# Mutating a nanobody against desulfoferrodoxin

The starting design is a 115-residue nanobody modelled against desulfoferrodoxin from Clostridia. Every structure and effect described here is predicted, with no measured binding data involved.

Target sequence: MELKFYVCEHCGNMVEMVKSSGVPMMCCGQKMTEIIPGTVDAAREKHVPVYEVNGNAVLVRVGAVEHPMQDVHYIEWIALQTRQGVQRKALKPGEKPEASFALCEGDEVVAAYAYCNLHGLWKA

Starting nanobody: QVQLVESGGGLVQAGGSLRLSCAASGFILSAFTAAWYRQAPGKEREWVAAINKDGSSTKYADSVKGRFTISRDNAKNTVYLQMNSLKPEDTAVYYCYVFLYGAYWGQGTQVTVSA

The two are predicted to dock like this:
Amino acid sequence: MELKFYVCEHCGNMVEMVKSSGVPMMCCGQKMTEIIPGTVDAAREKHVPVYEVNGNAVLVRVGAVEHPMQDVHYIEWIALQTRQGVQRKALKPGEKPEASFALCEGDEVVAAYAYCNLHGLWKA
Amino acid sequence: QVQLVESGGGLVQAGGSLRLSCAASGFILSAFTAAWYRQAPGKEREWVAAINKDGSSTKYADSVKGRFTISRDNAKNTVYLQMNSLKPEDTAVYYCYVFLYGAYWGQGTQVTVSA
Repeated sequence: MELKFYVCEHCGNMVEMVKSSGVPMMCCGQKMTEIIPGTVDAAREKHVPVYEVNGNAVLVRVGAVEHPMQDVHYIEWIALQTRQGVQRKALKPGEKPEASFALCEGDEVVAAYAYCNLHGLWKA
Repeated sequence: QVQLVESGGGLVQAGGSLRLSCAASGFILSAFTAAWYRQAPGKEREWVAAINKDGSSTKYADSVKGRFTISRDNAKNTVYLQMNSLKPEDTAVYYCYVFLYGAYWGQGTQVTVSA
């Protein structure tokens, strides 16, 4: 049920594993490395996403304390995992570290993810 | 495989200058933001400066603004920290930092600024 993300340590390509066969993914002649949420030592209050559900709208903010959105240090994207699927929104420096999502009928939130270019993947 | 090697540290008198280098190998440095951190004895490691992928944007800690300049030469897979007008409080081990799948640090280079 948890979303799985991988990175190439040589070139920086990042992918999400939509379906796993158990065979390692290769990039640049080497195995891609799984990115594990919450493993980087950094301020949790700025990185762990928070979200609120209002009807069929979900607002995800990163985090309880607003994360910087500078060219050198920002949240690159936010993903929302629901029972029916996954939505992902890319962010740019200068934007607010937040994203709005819509739920289809009968759907519900499972988890929210955020990726910081300096401090990695975080999950709530 | 991923390696960051700092060099250029040493002993310098207050008011002097040093240039630190961070040579990267095993990965394409231009794909990542790079940073310098420092750690003085008995203190926590603190951020000093950062530079984005193509070098078009930089940011500095307040304590070093106007004195330190971060730069990168992506063709040489290297990041630099030019340190001018050095003060005794700049004495620390300086670390190069890149985030790939987790935090990668160099082994550090000692900078000692004498009064």

Residues are numbered sequentially along each chain, not by an antibody scheme.

The nanobody's CDR1 lies along target H10, C11 and G12, and its T33 reaches target N117 and L118. CDR2 meets the target's Q70–V72 loop. In CDR3, F99 rests on target V40, Y115 and L118–G120, Y97 hydrogen-bonds to the L118 backbone, and Y101 and Y104 flank target E9.

All mutations are in the nanobody. Each mutant is compared with the baseline, the best design so far, and its mutations are kept only if it does better.

## S57T + L100M

Q: Does S57T + L100M reduce the nanobody's predicted hold on the target?

A: Yes, the hold is reduced. In the baseline, S57 hydrogen-bonds to target D71, while L100 only grazes target V7, E9 and Y115. Threonine keeps the hydroxyl but adds a branch, and methionine is more flexible than leucine. The mutant has no reliable pose, so the cause is unclear.

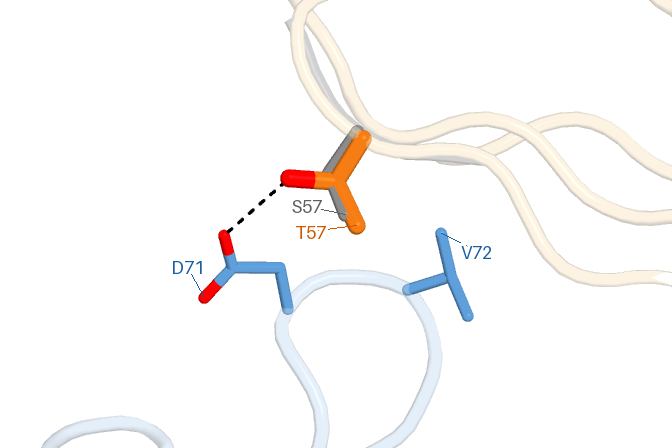
S57T near target D71 and V72, with the old side chain gray, the new one orange and target residues blue. The close-ups each come from a single predicted structure, whose polar contacts are dashed; the text follows the consensus of the predictions, so the two can differ.

## N52L + L100R

Q: Relative to the baseline, would N52L + L100R be expected to raise or lower binding?

A: Lower it, most likely. Binder N52 sits at the fringe of target D71 and V72. Leucine removes its polar group, while arginine at 100 could in principle pair with target E9, but no dependable pose emerges to show such a pairing.

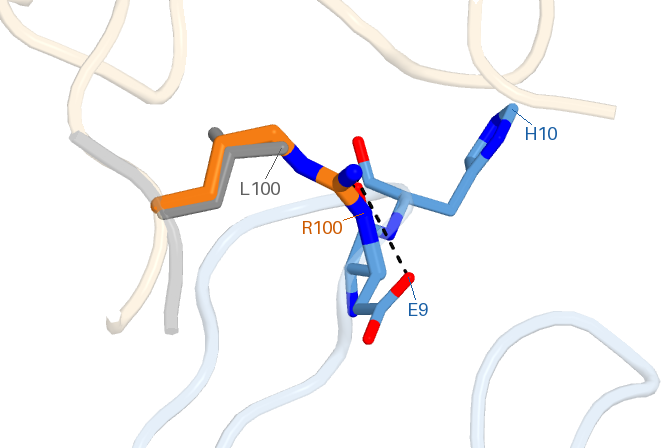
L100R beside target E9 and H10.

## F27K + S57L

Q: True or false: F27K + S57L and the baseline are predicted to bind about equally.

A: False; the mutant binds far worse in the model. Binder F27 leans on target H10, and lysine trades that ring for a flexible, charged chain. Leucine at 57 cannot hydrogen-bond to target D71. Either change could matter, and the new contacts are uncertain.

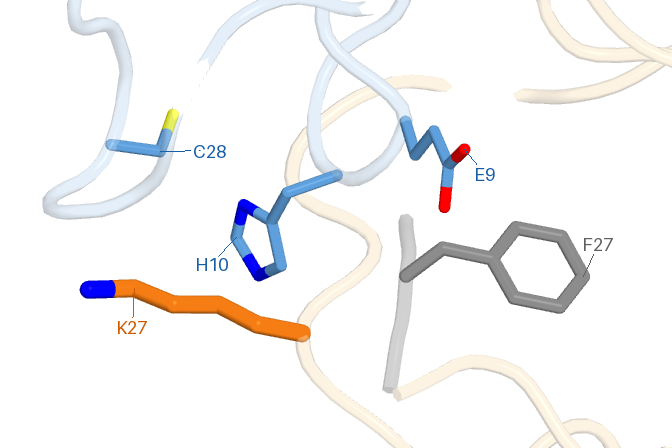
F27K, overlaid on the baseline pose, with target E9, H10 and C28.

## T33Q + F99Y

Q: Is predicted binding gained or reduced with T33Q + F99Y?

A: Reduced, sharply. Binder T33 fits against target V72 and L118 and hydrogen-bonds to N117, so the longer glutamine may crowd that spot. Tyrosine adds a hydroxyl to the ring lying on target Y115 and L118–G120. With no trustworthy pose, neither mutation can be singled out.

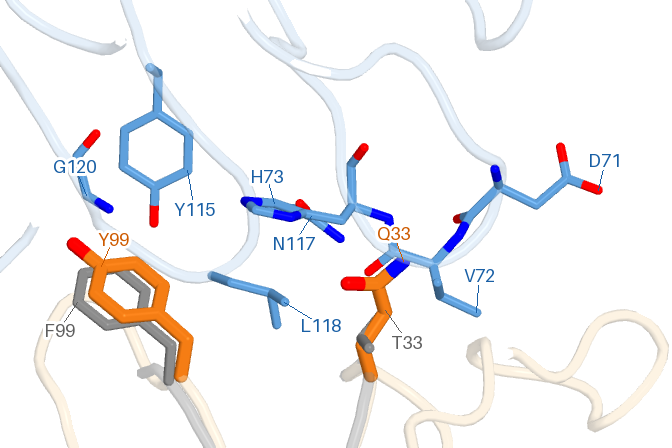
T33Q + F99Y, overlaid on the baseline pose, with target V72, Y115, N117 and L118.

## N52F + Y97E

Q: Say whether N52F + Y97E raises predicted binding.

A: It doesn't; it lowers it. Phenylalanine brings bulk to the edge of target D71 and V72. Glutamate, shorter and negatively charged, is unlikely to reproduce binder Y97's hydrogen bond to the target L118 backbone, though the mutant's placement is too uncertain to tell.

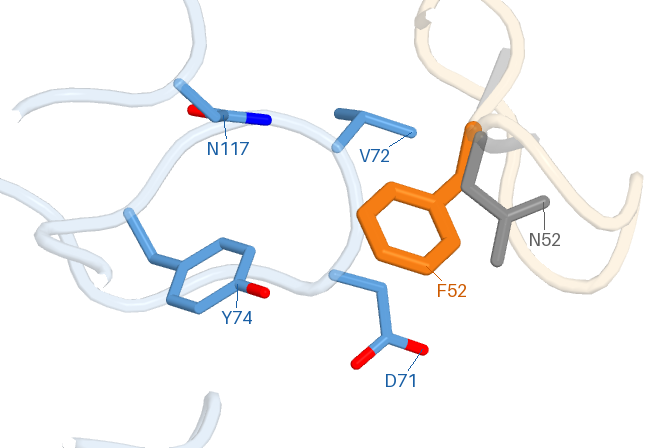
N52F near target D71, V72, Y74 and N117.

## G26D + L100P

Q: Does G26D + L100P weaken the modelled hold on the target?

A: Yes, greatly. Binder G26 skims target E9 and H10, so aspartate puts a negative charge near another. Proline at 100 restricts the CDR3 backbone and removes an amide hydrogen. Repulsion and loop distortion are both plausible, but no convincing pose confirms either.

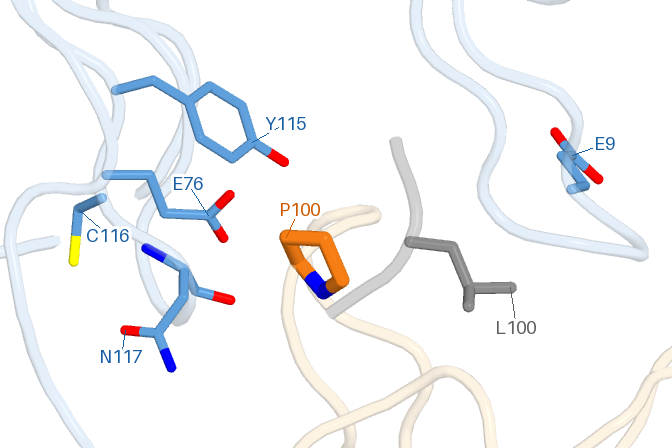
L100P, overlaid on the baseline pose, with target E9, Y115 and N117.

## T33S + F99W

Q: Would T33S + F99W be expected to raise or lower binding?

A: Lower it, most likely. Serine keeps binder T33's hydroxyl but drops its methyl group near target V72 and L118. Tryptophan may be too broad for F99's place among target V40, Y115 and L118–G120, although the new pose is unresolved.

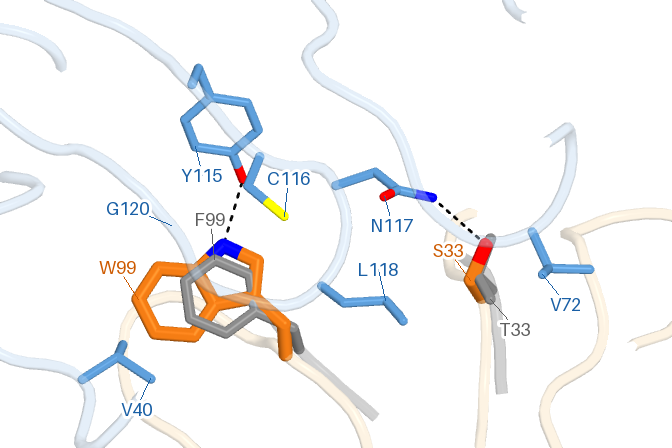
T33S + F99W with target V40, V72, Y115, N117 and L118.

## T33A + Y101S

Q: True or false: T33A + Y101S leaves predicted binding about the same.

A: False; the mutant is predicted to bind far better and becomes the baseline. Binder Y101 lies against target V7, E9 and T33. Serine gives up V7 but hydrogen-bonds to E9 through both side chain and backbone. Binder A33 keeps its contact with target L118 while losing V72 and N117.

Elsewhere, framework Y37 gains a hydrogen bond to target H119, F99 reaches target I35, and Y104 presses against E9. In CDR2, S57 loses its hydrogen bond to D71 and K59 leaves V72. Smaller side chains may let the nanobody settle closer around CDR3, but the gain belongs to the pair.

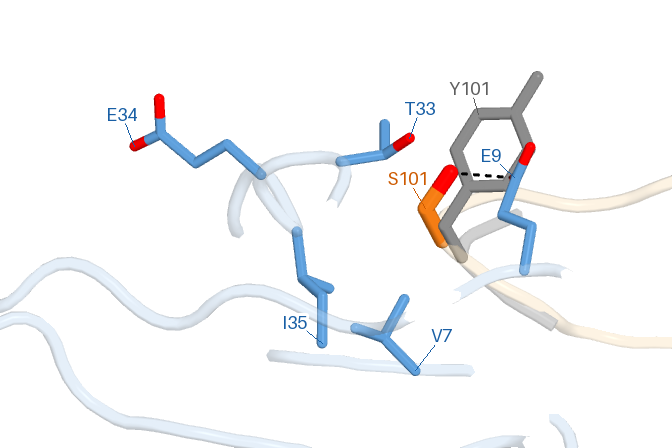
Y101S with target V7, E9, T33, E34 and I35.

## S57N + A103F

Q: Is binding gained or reduced in the model with S57N + A103F?

A: Reduced, by a wide margin. Binder N57 touches target D71 just as serine does. A103 only brushes target V40, whereas phenylalanine lies against both V40 and D41. These contacts do not explain the drop, and added contact evidently need not help.

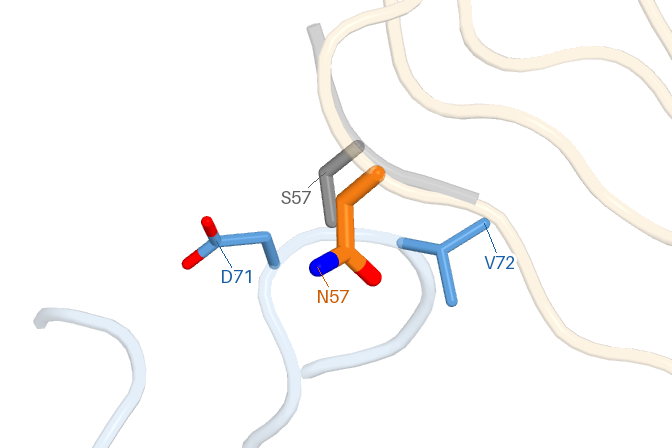
S57N beside target D71 and V72.

## A31G + S101Y

Q: Say whether A31G + S101Y raises predicted binding.

A: It doesn't; it lowers it steeply, leaving no reliable pose. Glycine removes a methyl group that skirts target C11 and G12 and makes CDR1 more flexible. Restoring tyrosine at 101 probably sacrifices serine's hydrogen bonding to target E9.

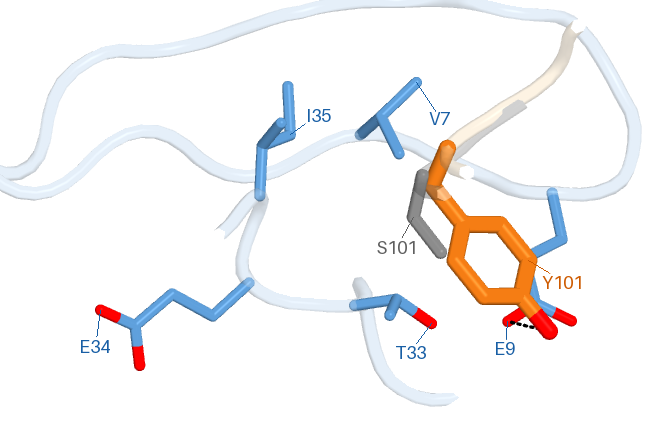
S101Y with target V7, E9, T33, E34 and I35.

## F32W + S101Y

Q: Does F32W + S101Y loosen the predicted hold?

A: Yes, severely. Binder F32 rests on target C11 and G12, where tryptophan would need more room. The pose is again doubtful, and the shared S101Y points toward the lost serine beside target E9 as a common cause.

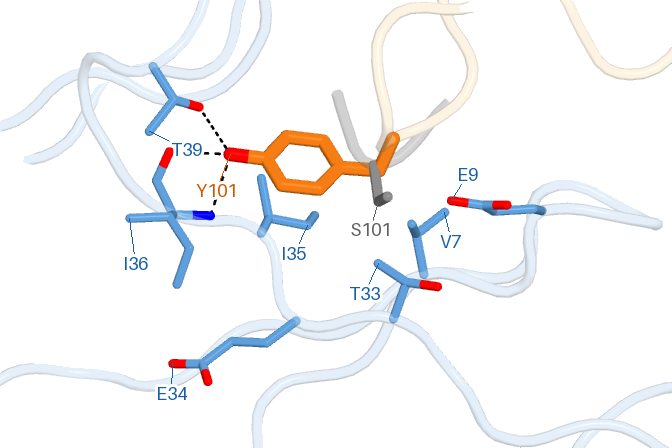
S101Y with target V7, E9, T33–I36 and T39.

## I28L + S101Y

Q: Against the baseline, would I28L + S101Y be expected to raise or lower binding?

A: Lower it, most likely by a lot. Binder I28 contacts target H10 and C11, and its backbone hydrogen-bonds to that of H10, which leucine could also do. No credible pose results, but so mild a partner adds to the suspicion that tyrosine at 101 is costly.

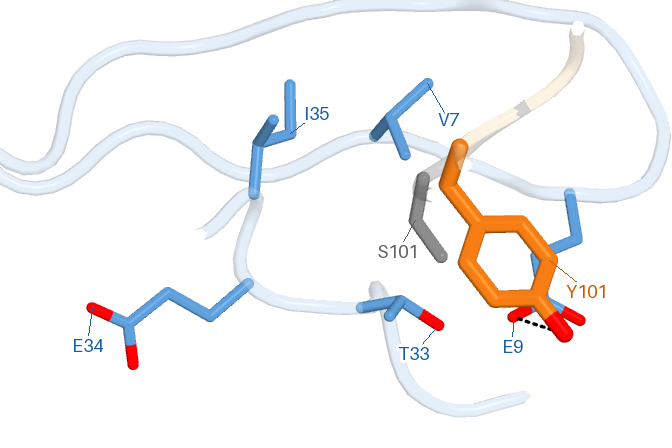
S101Y near target V7, E9 and T33–I35.

## F99T + S101N

Q: True or false: F99T + S101N and the baseline bind about equally in the model.

A: False; predicted binding is far worse. Threonine is probably too small to cover the surface under binder F99, which spans target I35, V40, Y115 and L118–G120. Asparagine is polar but longer than serine and may meet target E9 poorly. The mutant's own contacts remain unknown.

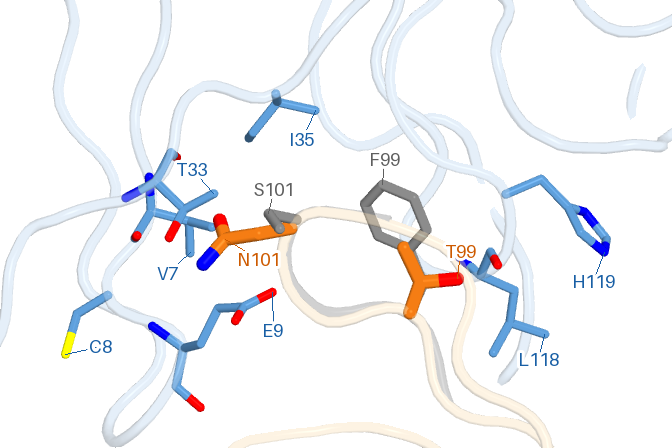
F99T + S101N, overlaid on the baseline pose, with target E9, I35, L118 and H119.

## F27Y + S101F

Q: Is computed binding gained or reduced with F27Y + S101F?

A: Greatly reduced, with no settled pose. Tyrosine at 27 retains a ring to offer target H10. Phenylalanine at 101 is bulky and cannot donate a side-chain hydrogen bond to target E9, making it the likelier cause.

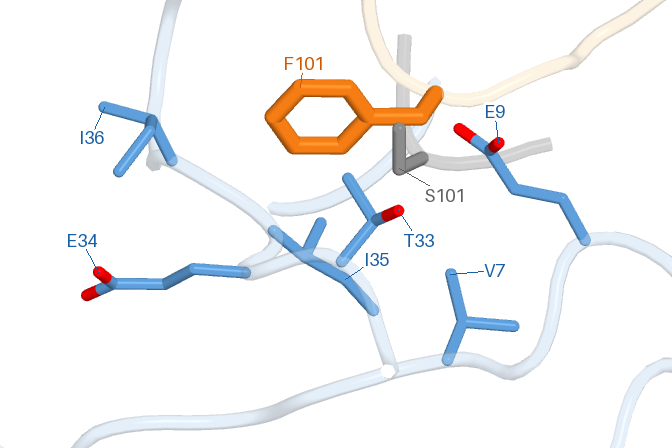
S101F with target V7, E9 and T33–I36.

## A31S + L100F

Q: Say whether A31S + L100F raises predicted binding.

A: It doesn't; it lowers it markedly. Binder S31 gains a hydrogen bond to the target C11 backbone, and F100 lies against target E9 as leucine does. However, binder F32 loses C11, and S101 loses its backbone hydrogen bond to E9. Disturbing these neighbours may outweigh the new bond.

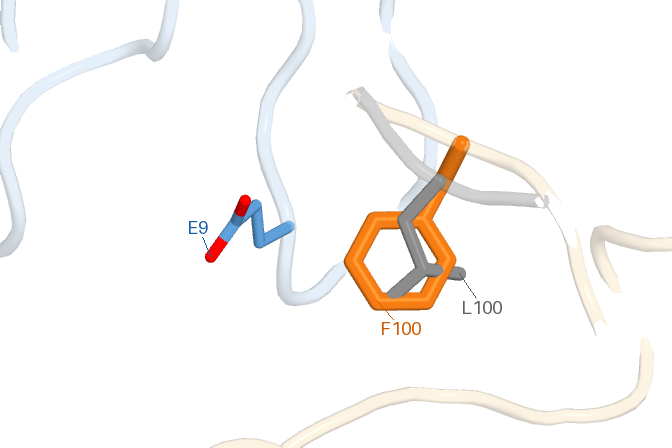
L100F beside target E9.

## S101N + G102F

Q: Does S101N + G102F reduce the predicted hold?

A: Yes, drastically. Asparagine displaces the serine that grips target E9. Binder G102 only just meets E9, but glycine allows backbone turns that phenylalanine resists. Both changes could reshape CDR3, though the pose is too uncertain to show it.

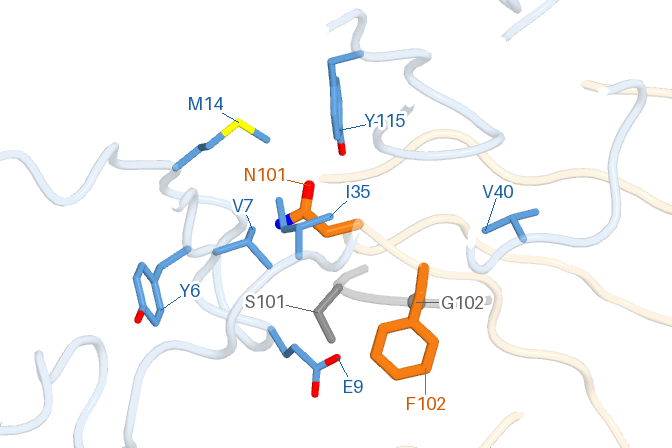
S101N + G102F, overlaid on the baseline pose, with target V7, E9, I35 and Y115.

## A31K + F99Y

Q: Relative to the baseline, would A31K + F99Y be expected to raise or lower binding?

A: Raise it, most likely, and both mutations are kept. Binder K31 rests against target C11, which alanine only grazes, perhaps using its long hydrocarbon stem. Y99 retains target V40, Y115 and L118–G120, loses I35 and shows no new hydrogen bond. Neither mutation can take sole credit, but tyrosine is tolerated here, so the earlier drop with T33Q + F99Y may reflect glutamine or the different background.

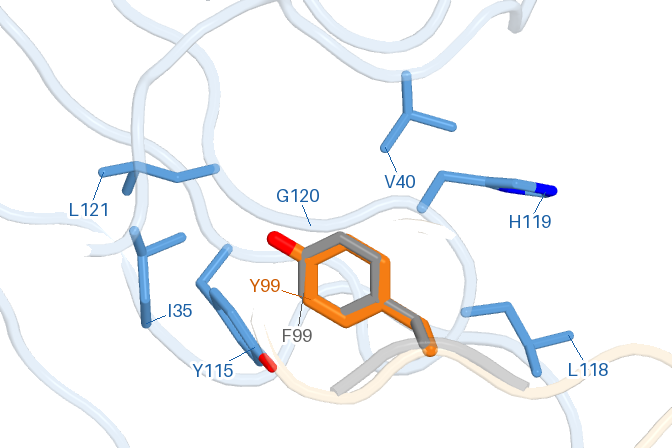
F99Y with target I35, V40, Y115 and L118–L121.

## What this target wants from a binder

The best design carries A31K + T33A + F99Y + Y101S. It has a confidently modelled interface and is predicted to bind far better than the start.

Final nanobody: QVQLVESGGGLVQAGGSLRLSCAASGFILSKFAAAWYRQAPGKEREWVAAINKDGSSTKYADSVKGRFTISRDNAKNTVYLQMNSLKPEDTAVYYCYVYLSGAYWGQGTQVTVSA

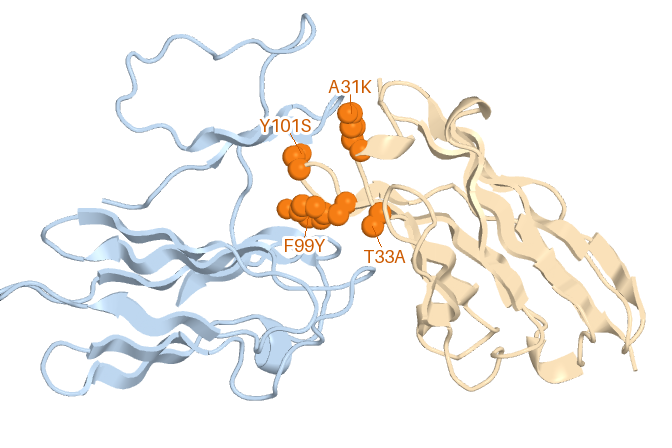
The final complex, with the target pale blue, the nanobody pale orange and side chains that differ from the start as orange spheres.

Because mutations come in pairs, preferences at single positions are inferences. The predictions favor serine at binder 101, hydrogen-bonding to target E9 with support from L100 and Y104. They favor phenylalanine or tyrosine at 99, covering target V40, Y115 and L118–G120, with Y97 and Y37 hydrogen-bonding to L118 and H119.

In CDR1, the favored arrangement has F27, I28, K31 and F32 along target H10–G12, and a small alanine at 33 against L118. In CDR2, N52, S57 and K59 keep polar side chains at the target's Q70–V72 loop.

The predictions argue against larger residues at 101, threonine or tryptophan at 99, replacing L100, and added bulk at 102 or 103. An extra contact seems of little value if it disturbs the hydrogen bonding to target E9.